# Designing an antibody Fv against RelE

The target is the addiction module toxin RelE from Pseudomonadota.

Target sequence: MHIISRTKILQAQRDFTDCSGALEQWYRLTKRVQWQNFAEVKACFPAVDKVGDKYVFDVGGNKLRLIAAIHFNTGKVFVRAVMTHKAYDRGDWK

Starting Fv, with each chain numbered sequentially: VH: QVQLVQSGAELKKPGASVKLSCKASGYTFTYYTISWVKQATGQGLEWIGEIFALHNLIYYNEKFKGRATLTADKSTSTAYMELRSLRSEDSAVYFCARAQFMIPFDIWGTGTTVTVSS VL: DIQMTQSPSSLSASVGDRVTITCKASDHNGYFLAWYQQKPGQAPRLLISGYSNRDTGVPSRFSGSGTGKDYTLTISSLQPEDFATYYCQQFAFFSRTFGGGTKVEIK

Backbone model:
């Protein structure tokens, strides 16, 4: 997938240094795959949820939520936000 | 029933190669990974590598990089591990195990004994 | 790679004893930790995933806890069928590392 944007991943790696490796691995796996549908996303990331038109990834052992839009037809992943699971549960990403 | 059926015991000489098989049944092979694990007699467990057949993604333990090769045949739902340049310390039971990335091994094969004797 | 230091390497205990096994990660592994039980001549069996979640059919006397680097498996009341070797495994970052194992023997 083509990931937009690496800048949000780099910022999250600075903000959440104990999850920096997990964010890097999410990025590297996602770059190496060509997902055709949600089932293929879930095969790579079993804890992923689809919430409305967004995809919510569990990163760093339930510490972080990575929120993305995925355009399967164009092979693009738009990173919208990376936050704590507490901030996510409050709805801070909506 | 979800199963991993492994190939039979192997007797090899030093410097030879071995190719082990792990046939999966009862689930969608391409939606799970297969890992390979070494256990020498009286020793602990050692992860060799992991393959995700759907996208041909392969990750190795650095210790086995260059000697181990993981492959898969999606049409037969079979994973393979080839180990080259065998030494006596390669004598072990080799397990295959099913997982997904960042998920533990929920299903294990029965193991294949490899004996390397001079 | 993250290394796992498991202790003790062996212990002797009696039926009914509380047994505690520890694993320390060399770096934060994101809580991607599991515990396995292995009996002689058998493949390992998954006990605990996500550092604290018991697998299907695992007795409630088995429990796991952890802090991101330090993890504990506890058997609250040891039973005869619990004499085995136990392994922790980290599986963060598309890499997997086992602890050295803990052999639990009858006293």
């Amino acid at each position: 997938m083509h990931i937009i944007s690496r800048t949000k991943i780099l910022q999250a790696q600075r903000d959440f240094t104990d999850c920096s490796g997990a964010l890097e691995q999410w990025y590297r796996l996602t770059k190496r795959v060509q997902w055709q549908n949600f089932a293929e996303v879930k095969a790579c990331f079993p804890a992923v949820d689809k919430v409305g038109d967004k995809y919510v990834f569990d990163v760093g052992g339930n510490k972080l939520r990575l929120i993305a839009a995925i355009h399967f037809n164009t092979g693009k992943v738009f990173v919208r936000a990376v936050m704590t699971h507490k901030a996510y549960d409050r709805g801070d990403w909506k | 029933q979800v199963q991993l059926v492994q190939s039979g015991a192997e007797l090899k000489k030093p410097g030879a190669s071995v190719k082990l098989s792990c046939k999966a049944s009862g689930y969608t092979f391409t939606y799970y990974t297969i890992s390979w694990v070494k256990q020498a007699t009286g020793q602990g467990l050692e992860w060799i590598g992991e393959i995700f057949a759907l996208h041909n993604l392969i990750y190795y333990n650095e210790k086995f990089k260059g000697r181990a090769t993981l492959t898969a045949d999606k049409s037969t739902s079979t994973a393979y591990m080839e180990l080259r340049s065998l030494r006596s310390e390669d004598s072990a039971v080799y397990f295959c195990a099913r997982a997904q990335f960042m998920i533990p091994f929920d299903i294990w094969g029965t193991g294949t004994t490899v004996t390397v004797s001079s | 790679d993250i290394q796992m230091t498991q202790s003790p390497s062996s212990l002797s205990a009696s039926v009914g004893d509380r047994v505690t096994i520890t694993c320390k990660a060399s770096d934060h592994n994101g809580y991607f930790l599991a515990w396995y039980q292995q009996k002689p001549g058998q493949a390992p069996r998954l006990l605990i995933s996500g550092y604290s979640n018991r697998d299907t059919g695992v007795p409630s006397r088995f429990s796991g806890s952890g802090t991101g680097k330090d993890y504990t498996l506890t058997i609250s009341s040891l039973q005869p069928e619990d004499f085995a070797t136990y392994y922790c495994q980290q599986f963060a970052f598309f890499s997997r590392t086992f602890g050295g194992g803990t052999k639990v023997e009858i006293k």

Every structure and every effect on binding described here comes from computation, and none has been measured.

## Step 1

What happens when heavy-chain Leu57→Trp + light-chain Phe93→Met are made in the starting design, our template?

Prediction: Computed affinity is much lower. In CDR-H2, Leu57 only grazes target Leu29, Arg32 and Val33, while Phe93 in CDR-L3 lies against target Gly21 and Gln25 and hydrogen-bonds to the latter through its backbone. The variant has no reliable pose. Tryptophan may be too bulky, or flexible methionine a poor substitute for a ring, but the effects cannot be separated.

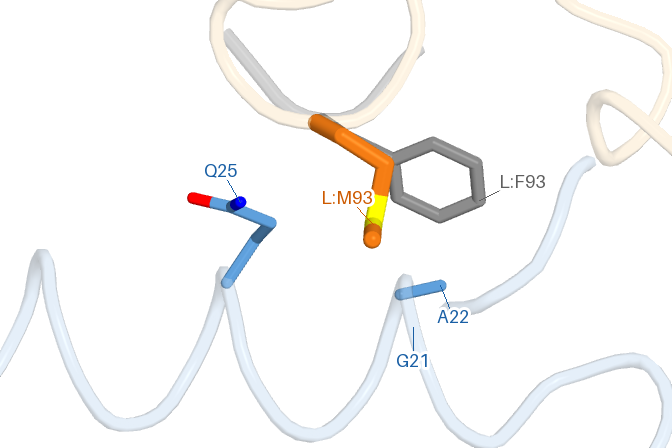
Light-chain Phe93→Met overlaid on the template's pose near target Gly21, Ala22 and Gln25, with the old side chain gray, the new one orange and target residues blue. These views use one predicted model apiece and draw its polar contacts as dashes; the text goes by what most predictions agree on, which may be fewer bonds.

## Step 2

How does heavy-chain Tyr31→Asn + light-chain Gly30→Val fare?

Prediction: The pair gives far lower predicted affinity. Tyr31 in CDR-H1 rests on Ala43 in a target helix, and Gly30 in CDR-L1 skims the target loop at Gly60 and Gly61. The variant cannot be placed with confidence. Losing the ring and crowding the loop with valine are both possible causes.

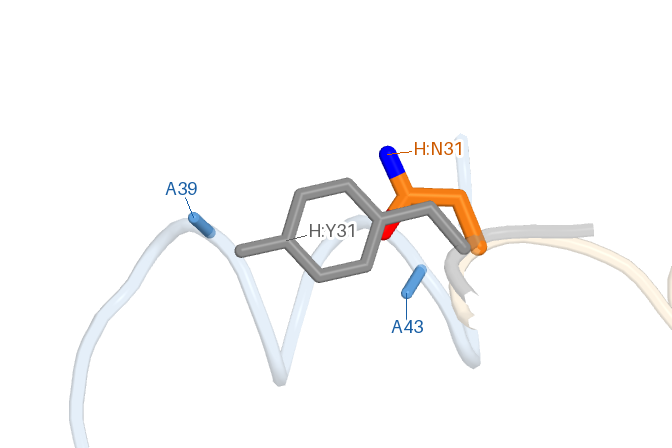
Heavy-chain Tyr31→Asn beside target Ala39 and Ala43.

## Step 3

What does adding a hydroxyl to CDR-H3 through heavy-chain Phe101→Tyr do?

Prediction: Modelled affinity is lower. Phe101 makes a hydrophobic contact with target Leu29, and where tyrosine would settle is uncertain. A buried hydroxyl needs both room and a hydrogen-bond partner, and this site may lack one or the other.

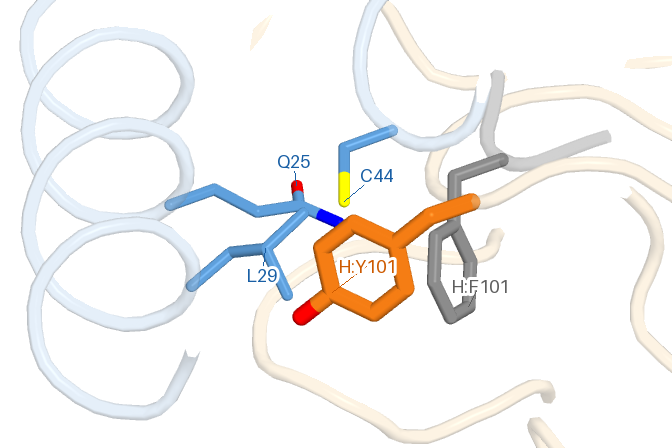
Heavy-chain Phe101→Tyr with target Gln25, Leu29 and Cys44.

## Step 4

What follows from placing an acid in CDR-H2 with heavy-chain Leu54→Glu?

Prediction: Expected affinity is far lower. Leu54 leans on target Glu40. No dependable pose emerges for the variant, but bringing one negative charge up to another suggests repulsion.

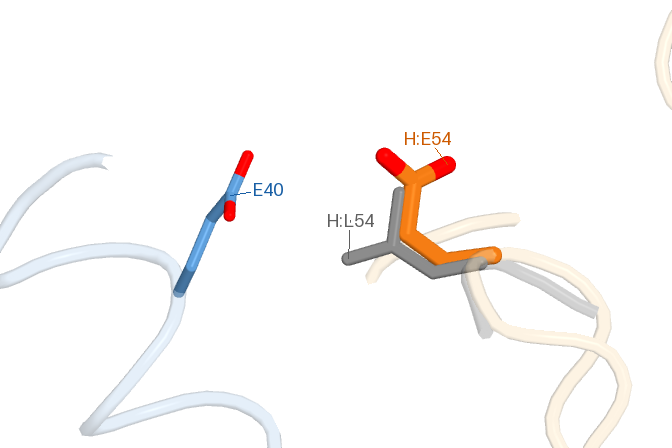
Heavy-chain Leu54→Glu overlaid on the template's pose beside target Glu40.

## Step 5

Does a nonpolar exchange in CDR-H3, heavy-chain Gln100→Ile, help or hurt?

Prediction: It leaves computed affinity much lower. Gln100 sits against target Pro46, and the contacts of isoleucine are unresolved. Isoleucine branches near the backbone and has no amide, so the site may depend on glutamine's slender shape or its ability to hydrogen-bond.

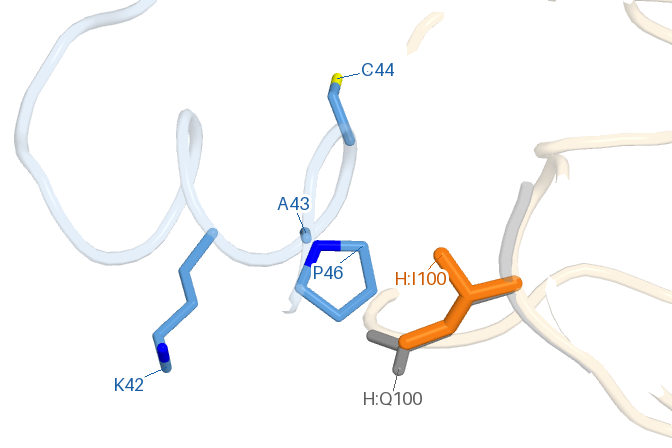
Heavy-chain Gln100→Ile overlaid on the template's pose near target Lys42, Ala43, Cys44 and Pro46.

## Step 6

What is the effect of heavy-chain Tyr59→Lys in CDR-H2?

Prediction: Much lower affinity is predicted. Tyr59 only brushes target Leu29 and Arg32, so its contacts hardly explain so large a loss. The variant lacks a trustworthy pose, though lysine might be repelled by the positive charge of target Arg32.

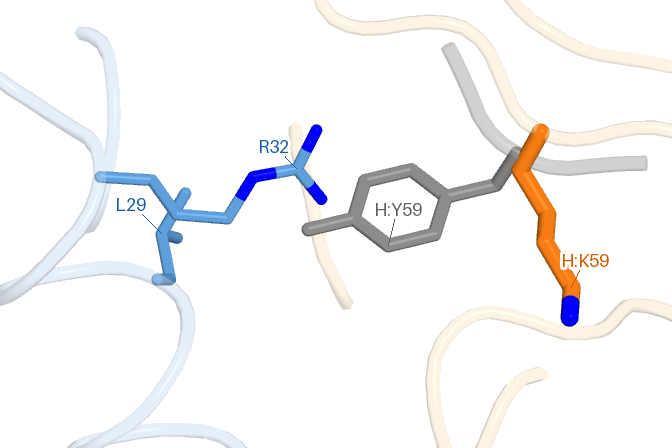
Heavy-chain Tyr59→Lys next to target Leu29 and Arg32.

## Step 7

How does heavy-chain His55→Leu, also in CDR-H2, compare with the template?

Prediction: Its modelled affinity is lower. His55 lies against the target loop residues Val33 and Gln34. Leucine cannot be positioned reliably, but the result suggests that a flat ring or some polarity serves here better than an aliphatic side chain.

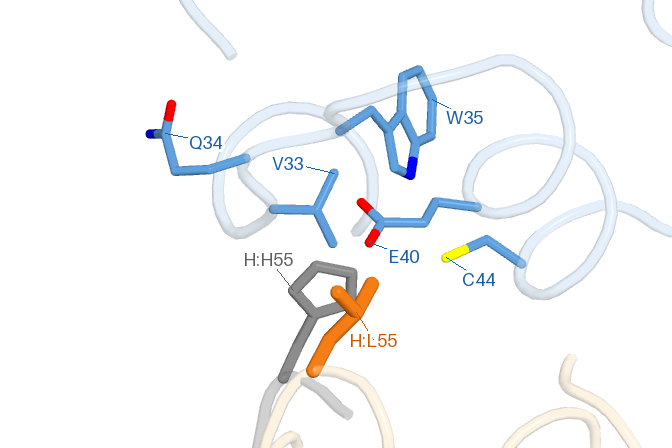
Heavy-chain His55→Leu among target Val33, Gln34, Trp35, Glu40 and Cys44.

## Step 8

What if each chain gains an acid, through heavy-chain Leu57→Asp + light-chain Tyr31→Glu?

Prediction: Affinity is computed to be far lower. Leu57 sits at the edge of target Leu29, Arg32 and Val33, and Tyr31 in CDR-L1 rests on target Lys63. Both acids could in principle find a positive partner, yet no convincing pose results. The cost of stripping water from them may outweigh any attraction, although neither mutation can be blamed alone.

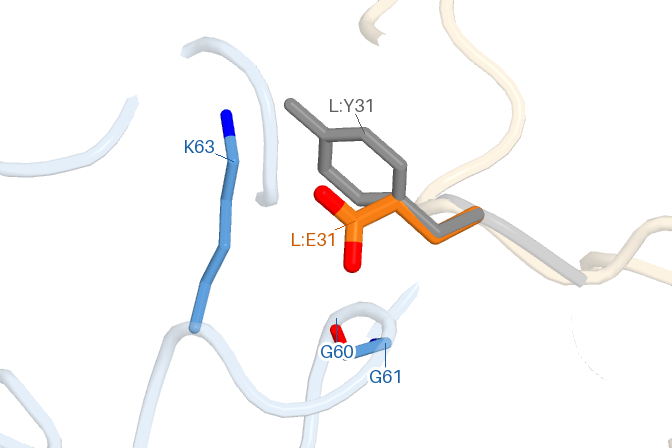
Light-chain Tyr31→Glu overlaid on the template's pose near target Gly60, Gly61 and Lys63.

## Step 9

Where does heavy-chain His55→Leu + light-chain Phe94→Asn lead?

Prediction: It leads to lower predicted affinity. In the template, His55 meets target Val33 and Gln34, and Phe94 in CDR-L3 covers target Gln25 and Leu29. The new contacts are uncertain. Since His55→Leu alone gives a loss of the same broad size, there is no clear evidence against asparagine.

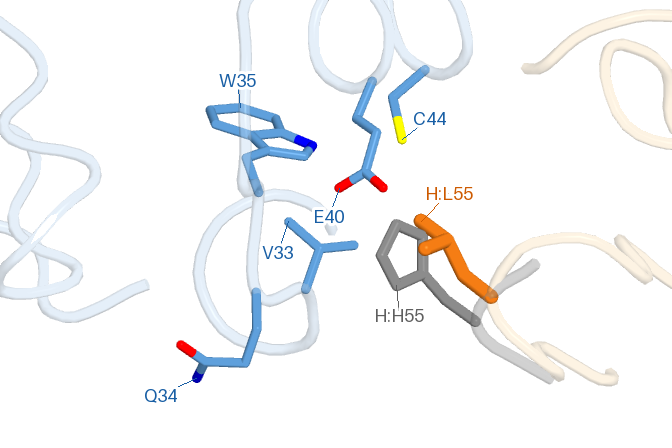
Heavy-chain His55→Leu with target Val33, Gln34, Trp35, Glu40 and Cys44.

## Step 10

What comes of trading one hydrophobic residue for another in CDR-H2, with heavy-chain Phe52→Ile?

Prediction: Computed affinity ends up much lower. Phe52 lies over Ala43 and Cys44 in a target helix, and the variant finds no well-defined pose. A broad ring plausibly covers these small side chains in a way that shorter, branched isoleucine cannot.

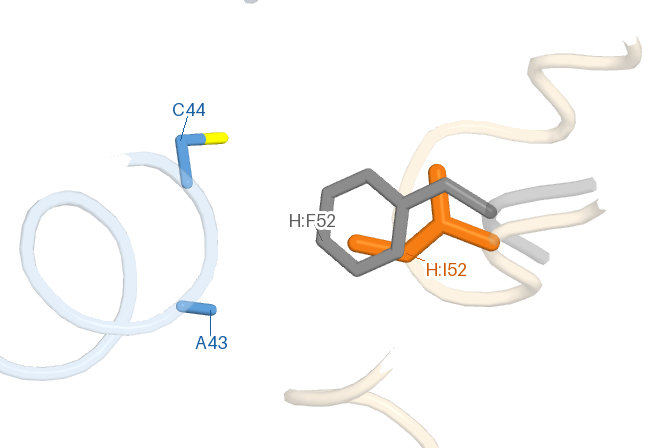
Heavy-chain Phe52→Ile beside target Ala43 and Cys44.

## Step 11

How does the design respond to heavy-chain Tyr31→Lys?

Prediction: Its expected affinity is far lower. The mutation removes the ring that rests on target Ala43, and the resulting pose is unreliable. A flexible, charged side chain is probably a poor cover for alanine's methyl group.

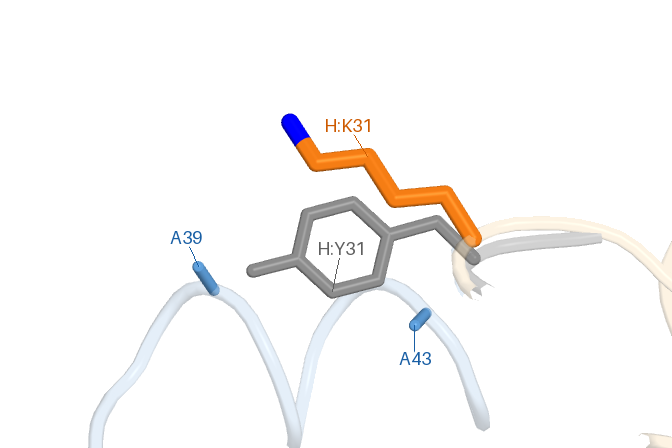
Heavy-chain Tyr31→Lys overlaid on the template's pose near target Ala39 and Ala43.

## Step 12

What does light-chain Gly30→Glu do in CDR-L1?

Prediction: Modelled affinity is higher, and this variant becomes the template. Gly30 skims target Gly60 and Gly61, whereas Glu30 holds no lasting contact with the target. Elsewhere, light-chain Tyr31 gains contact with target Gly61, and heavy-chain Ile103 loses contact with target Pro46. Glutamate's own contacts do not explain the gain, which may reflect a shifted loop or long-range attraction to target Lys63.

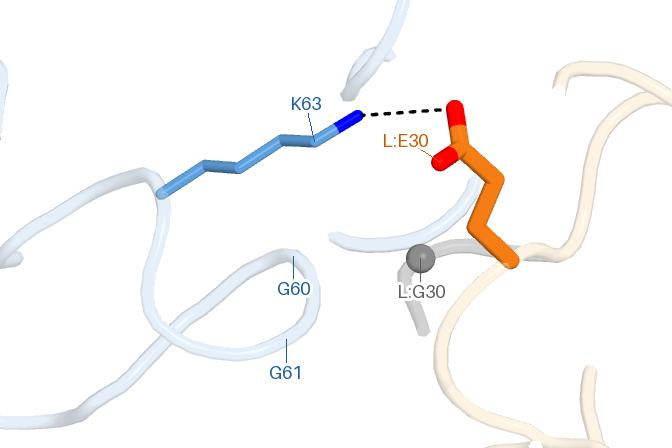
Light-chain Gly30→Glu with target Gly60, Gly61 and Lys63.

## Step 13

With light-chain Glu30 in place, what follows from heavy-chain Gln100→Phe + light-chain Ala92→Gln?

Prediction: Together they make predicted affinity much lower. In this template, Gln100 hydrogen-bonds to the backbone of target Ala43 and lies against target Pro46, while Ala92 in CDR-L3 just reaches target Gln25. The variant's pose is uncertain. Like isoleucine, phenylalanine cannot supply that side-chain hydrogen bond, which may explain both losses, although the larger residue at light-chain position 92 could contribute here.

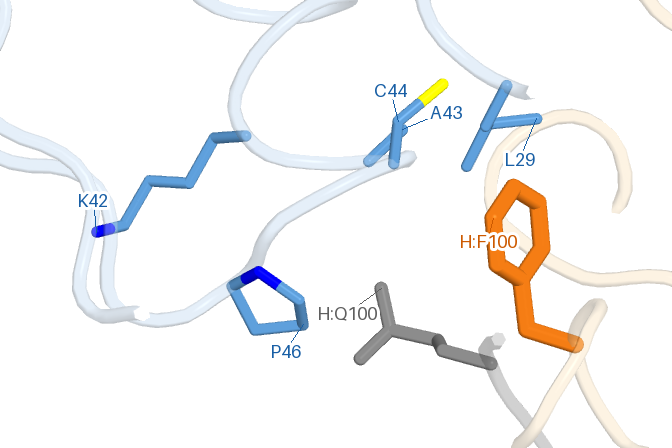
Heavy-chain Gln100→Phe among target Leu29, Lys42, Ala43, Cys44 and Pro46.

## Step 14

What happens when a CDR-L3 ring gives way to an acid, in light-chain Phe94→Asp?

Prediction: Computed affinity is about the same, and the template keeps phenylalanine. Phe94 now contacts target Gln25, Arg28 and Leu29. Asp94 instead forms a salt bridge with target Arg28, while neighbouring light-chain Phe93 picks up target Leu29. These new interactions appear to offset the lost packing.

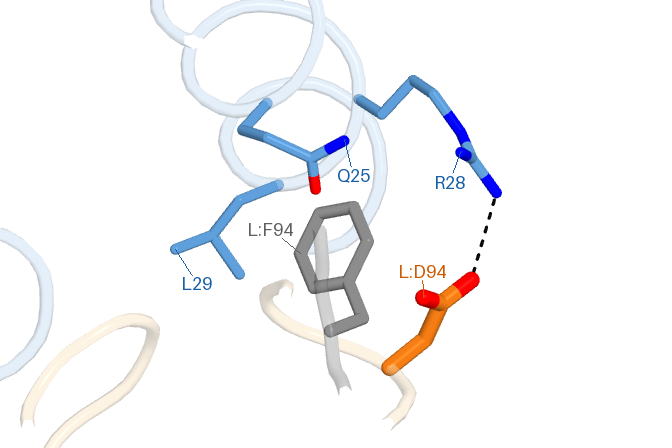
Light-chain Phe94→Asp beside target Gln25, Arg28 and Leu29.

## Step 15

How does a different ring fare in CDR-H1, with heavy-chain Tyr31→His?

Prediction: Far lower affinity is expected. Tyr31 still rests on target Ala43, and the histidine variant cannot be placed reliably. Alongside the results for lysine and, less directly, asparagine, this suggests that the site needs a larger, more hydrophobic face than histidine offers.

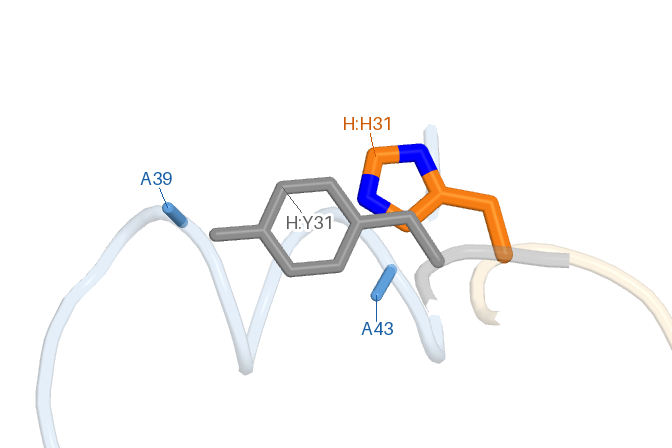
Heavy-chain Tyr31→His next to target Ala39 and Ala43.

## Step 16

What is the effect of heavy-chain Phe101→Pro in CDR-H3?

Prediction: Affinity is predicted to be higher, so proline joins the template. Phe101 contacts target Leu29, and Pro101 keeps that contact while also reaching target Cys44. Light-chain Glu30 now meets target Gly21, although heavy-chain His55 loses target Gln34 and light-chain Tyr31 loses target Gly61. A compact, nonpolar ring may fit best here, which would also account for the loss with tyrosine. Proline may stiffen the loop as well.

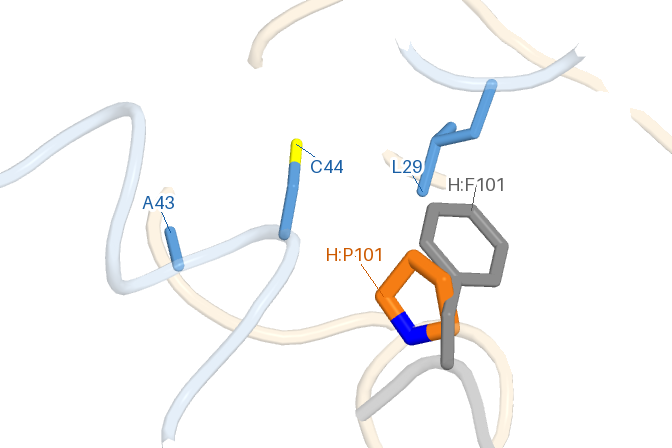
Heavy-chain Phe101→Pro with target Leu29, Ala43 and Cys44.

## Step 17

What do the aromatic exchanges heavy-chain His55→Phe + light-chain Phe32→Tyr bring?

Prediction: They bring higher modelled affinity, and both are kept. His55 contacts only target Val33 in this template, whereas Phe55 also reaches target Trp35 and Cys44. In CDR-L1, Phe32 rests on target Gln25, and Tyr32 lies on target Ala22 instead.

Elsewhere, heavy-chain Gln100 gains packing against target Ala43, light-chain Ala92 settles on target Gln25, and light-chain Phe93 exchanges target Gly21 for Leu29. Given the loss with leucine, heavy-chain position 55 may prefer an aromatic ring, but neither mutation is tested alone and so neither can take the credit.

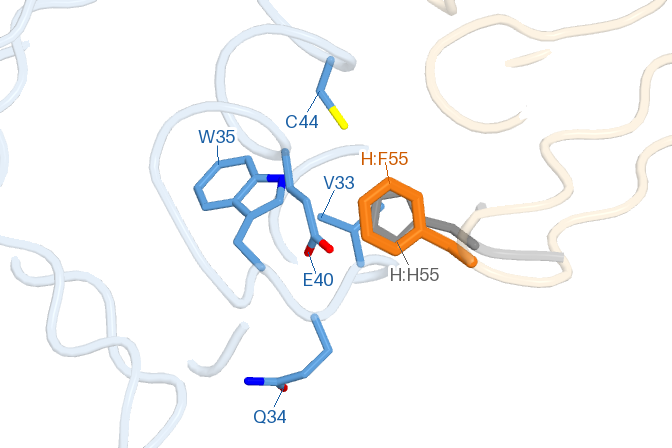
Heavy-chain His55→Phe among target Val33, Gln34, Trp35, Glu40 and Cys44.

## The resulting design

The best design is the one from step 17, carrying heavy-chain His55→Phe + Phe101→Pro and light-chain Gly30→Glu + Phe32→Tyr. Its predicted affinity is much higher than that of the starting Fv, and its interface is modelled with confidence.

Final sequence: VH: QVQLVQSGAELKKPGASVKLSCKASGYTFTYYTISWVKQATGQGLEWIGEIFALFNLIYYNEKFKGRATLTADKSTSTAYMELRSLRSEDSAVYFCARAQPMIPFDIWGTGTTVTVSS VL: DIQMTQSPSSLSASVGDRVTITCKASDHNEYYLAWYQQKPGQAPRLLISGYSNRDTGVPSRFSGSGTGKDYTLTISSLQPEDFATYYCQQFAFFSRTFGGGTKVEIK

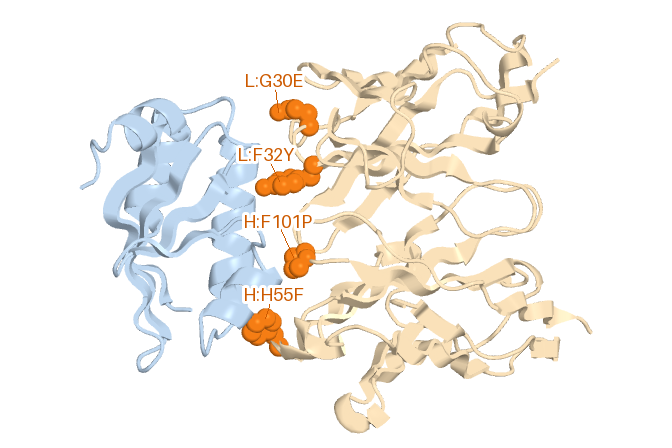
The whole final complex, with the target pale blue, the binder pale orange and the side chains that differ from the start shown as orange spheres.

## What does RelE want from a binder?

The predictions favor broad rings over the small residues of the target helix that carries Ala39, Ala43 and Cys44. Heavy-chain Tyr31 and Phe52 provide this cover, and heavy-chain Phe55 extends it to target Val33 and Trp35. In CDR-H3, they favor the amide of Gln100 for hydrogen bonding to the backbone of target Ala43, and compact Pro101 against target Leu29 and Cys44. Heavy-chain Met102 and Ile103 add packing on target Phe45 and Pro46 respectively, though alternatives are untested.

Along the target helix from Ala22 to Arg32, the favored design uses mostly aromatic and nonpolar residues. Light-chain Tyr32, Ala92, Phe93 and Phe94 line this stretch, with the Phe93 backbone hydrogen-bonding to target Gln25. Light-chain position 94 also accepts an aspartate paired with target Arg28. Heavy-chain Leu57 lies against target Arg32, and heavy-chain Tyr59 hydrogen-bonds to it. Light-chain Tyr31 covers target Gly60 and Gly61, and glutamate is preferred to glycine at light-chain position 30, perhaps for indirect reasons.

In the heavy chain, the predictions argue against an acid at position 54 beside target Glu40, a base at 59 beside target Arg32, a hydrophobic replacement at 100 and tyrosine at 101. They also argue against giving up the large rings at 31 and 52 or putting leucine at 55. On this surface, the shape of a side chain appears to matter as well as its hydrophobicity.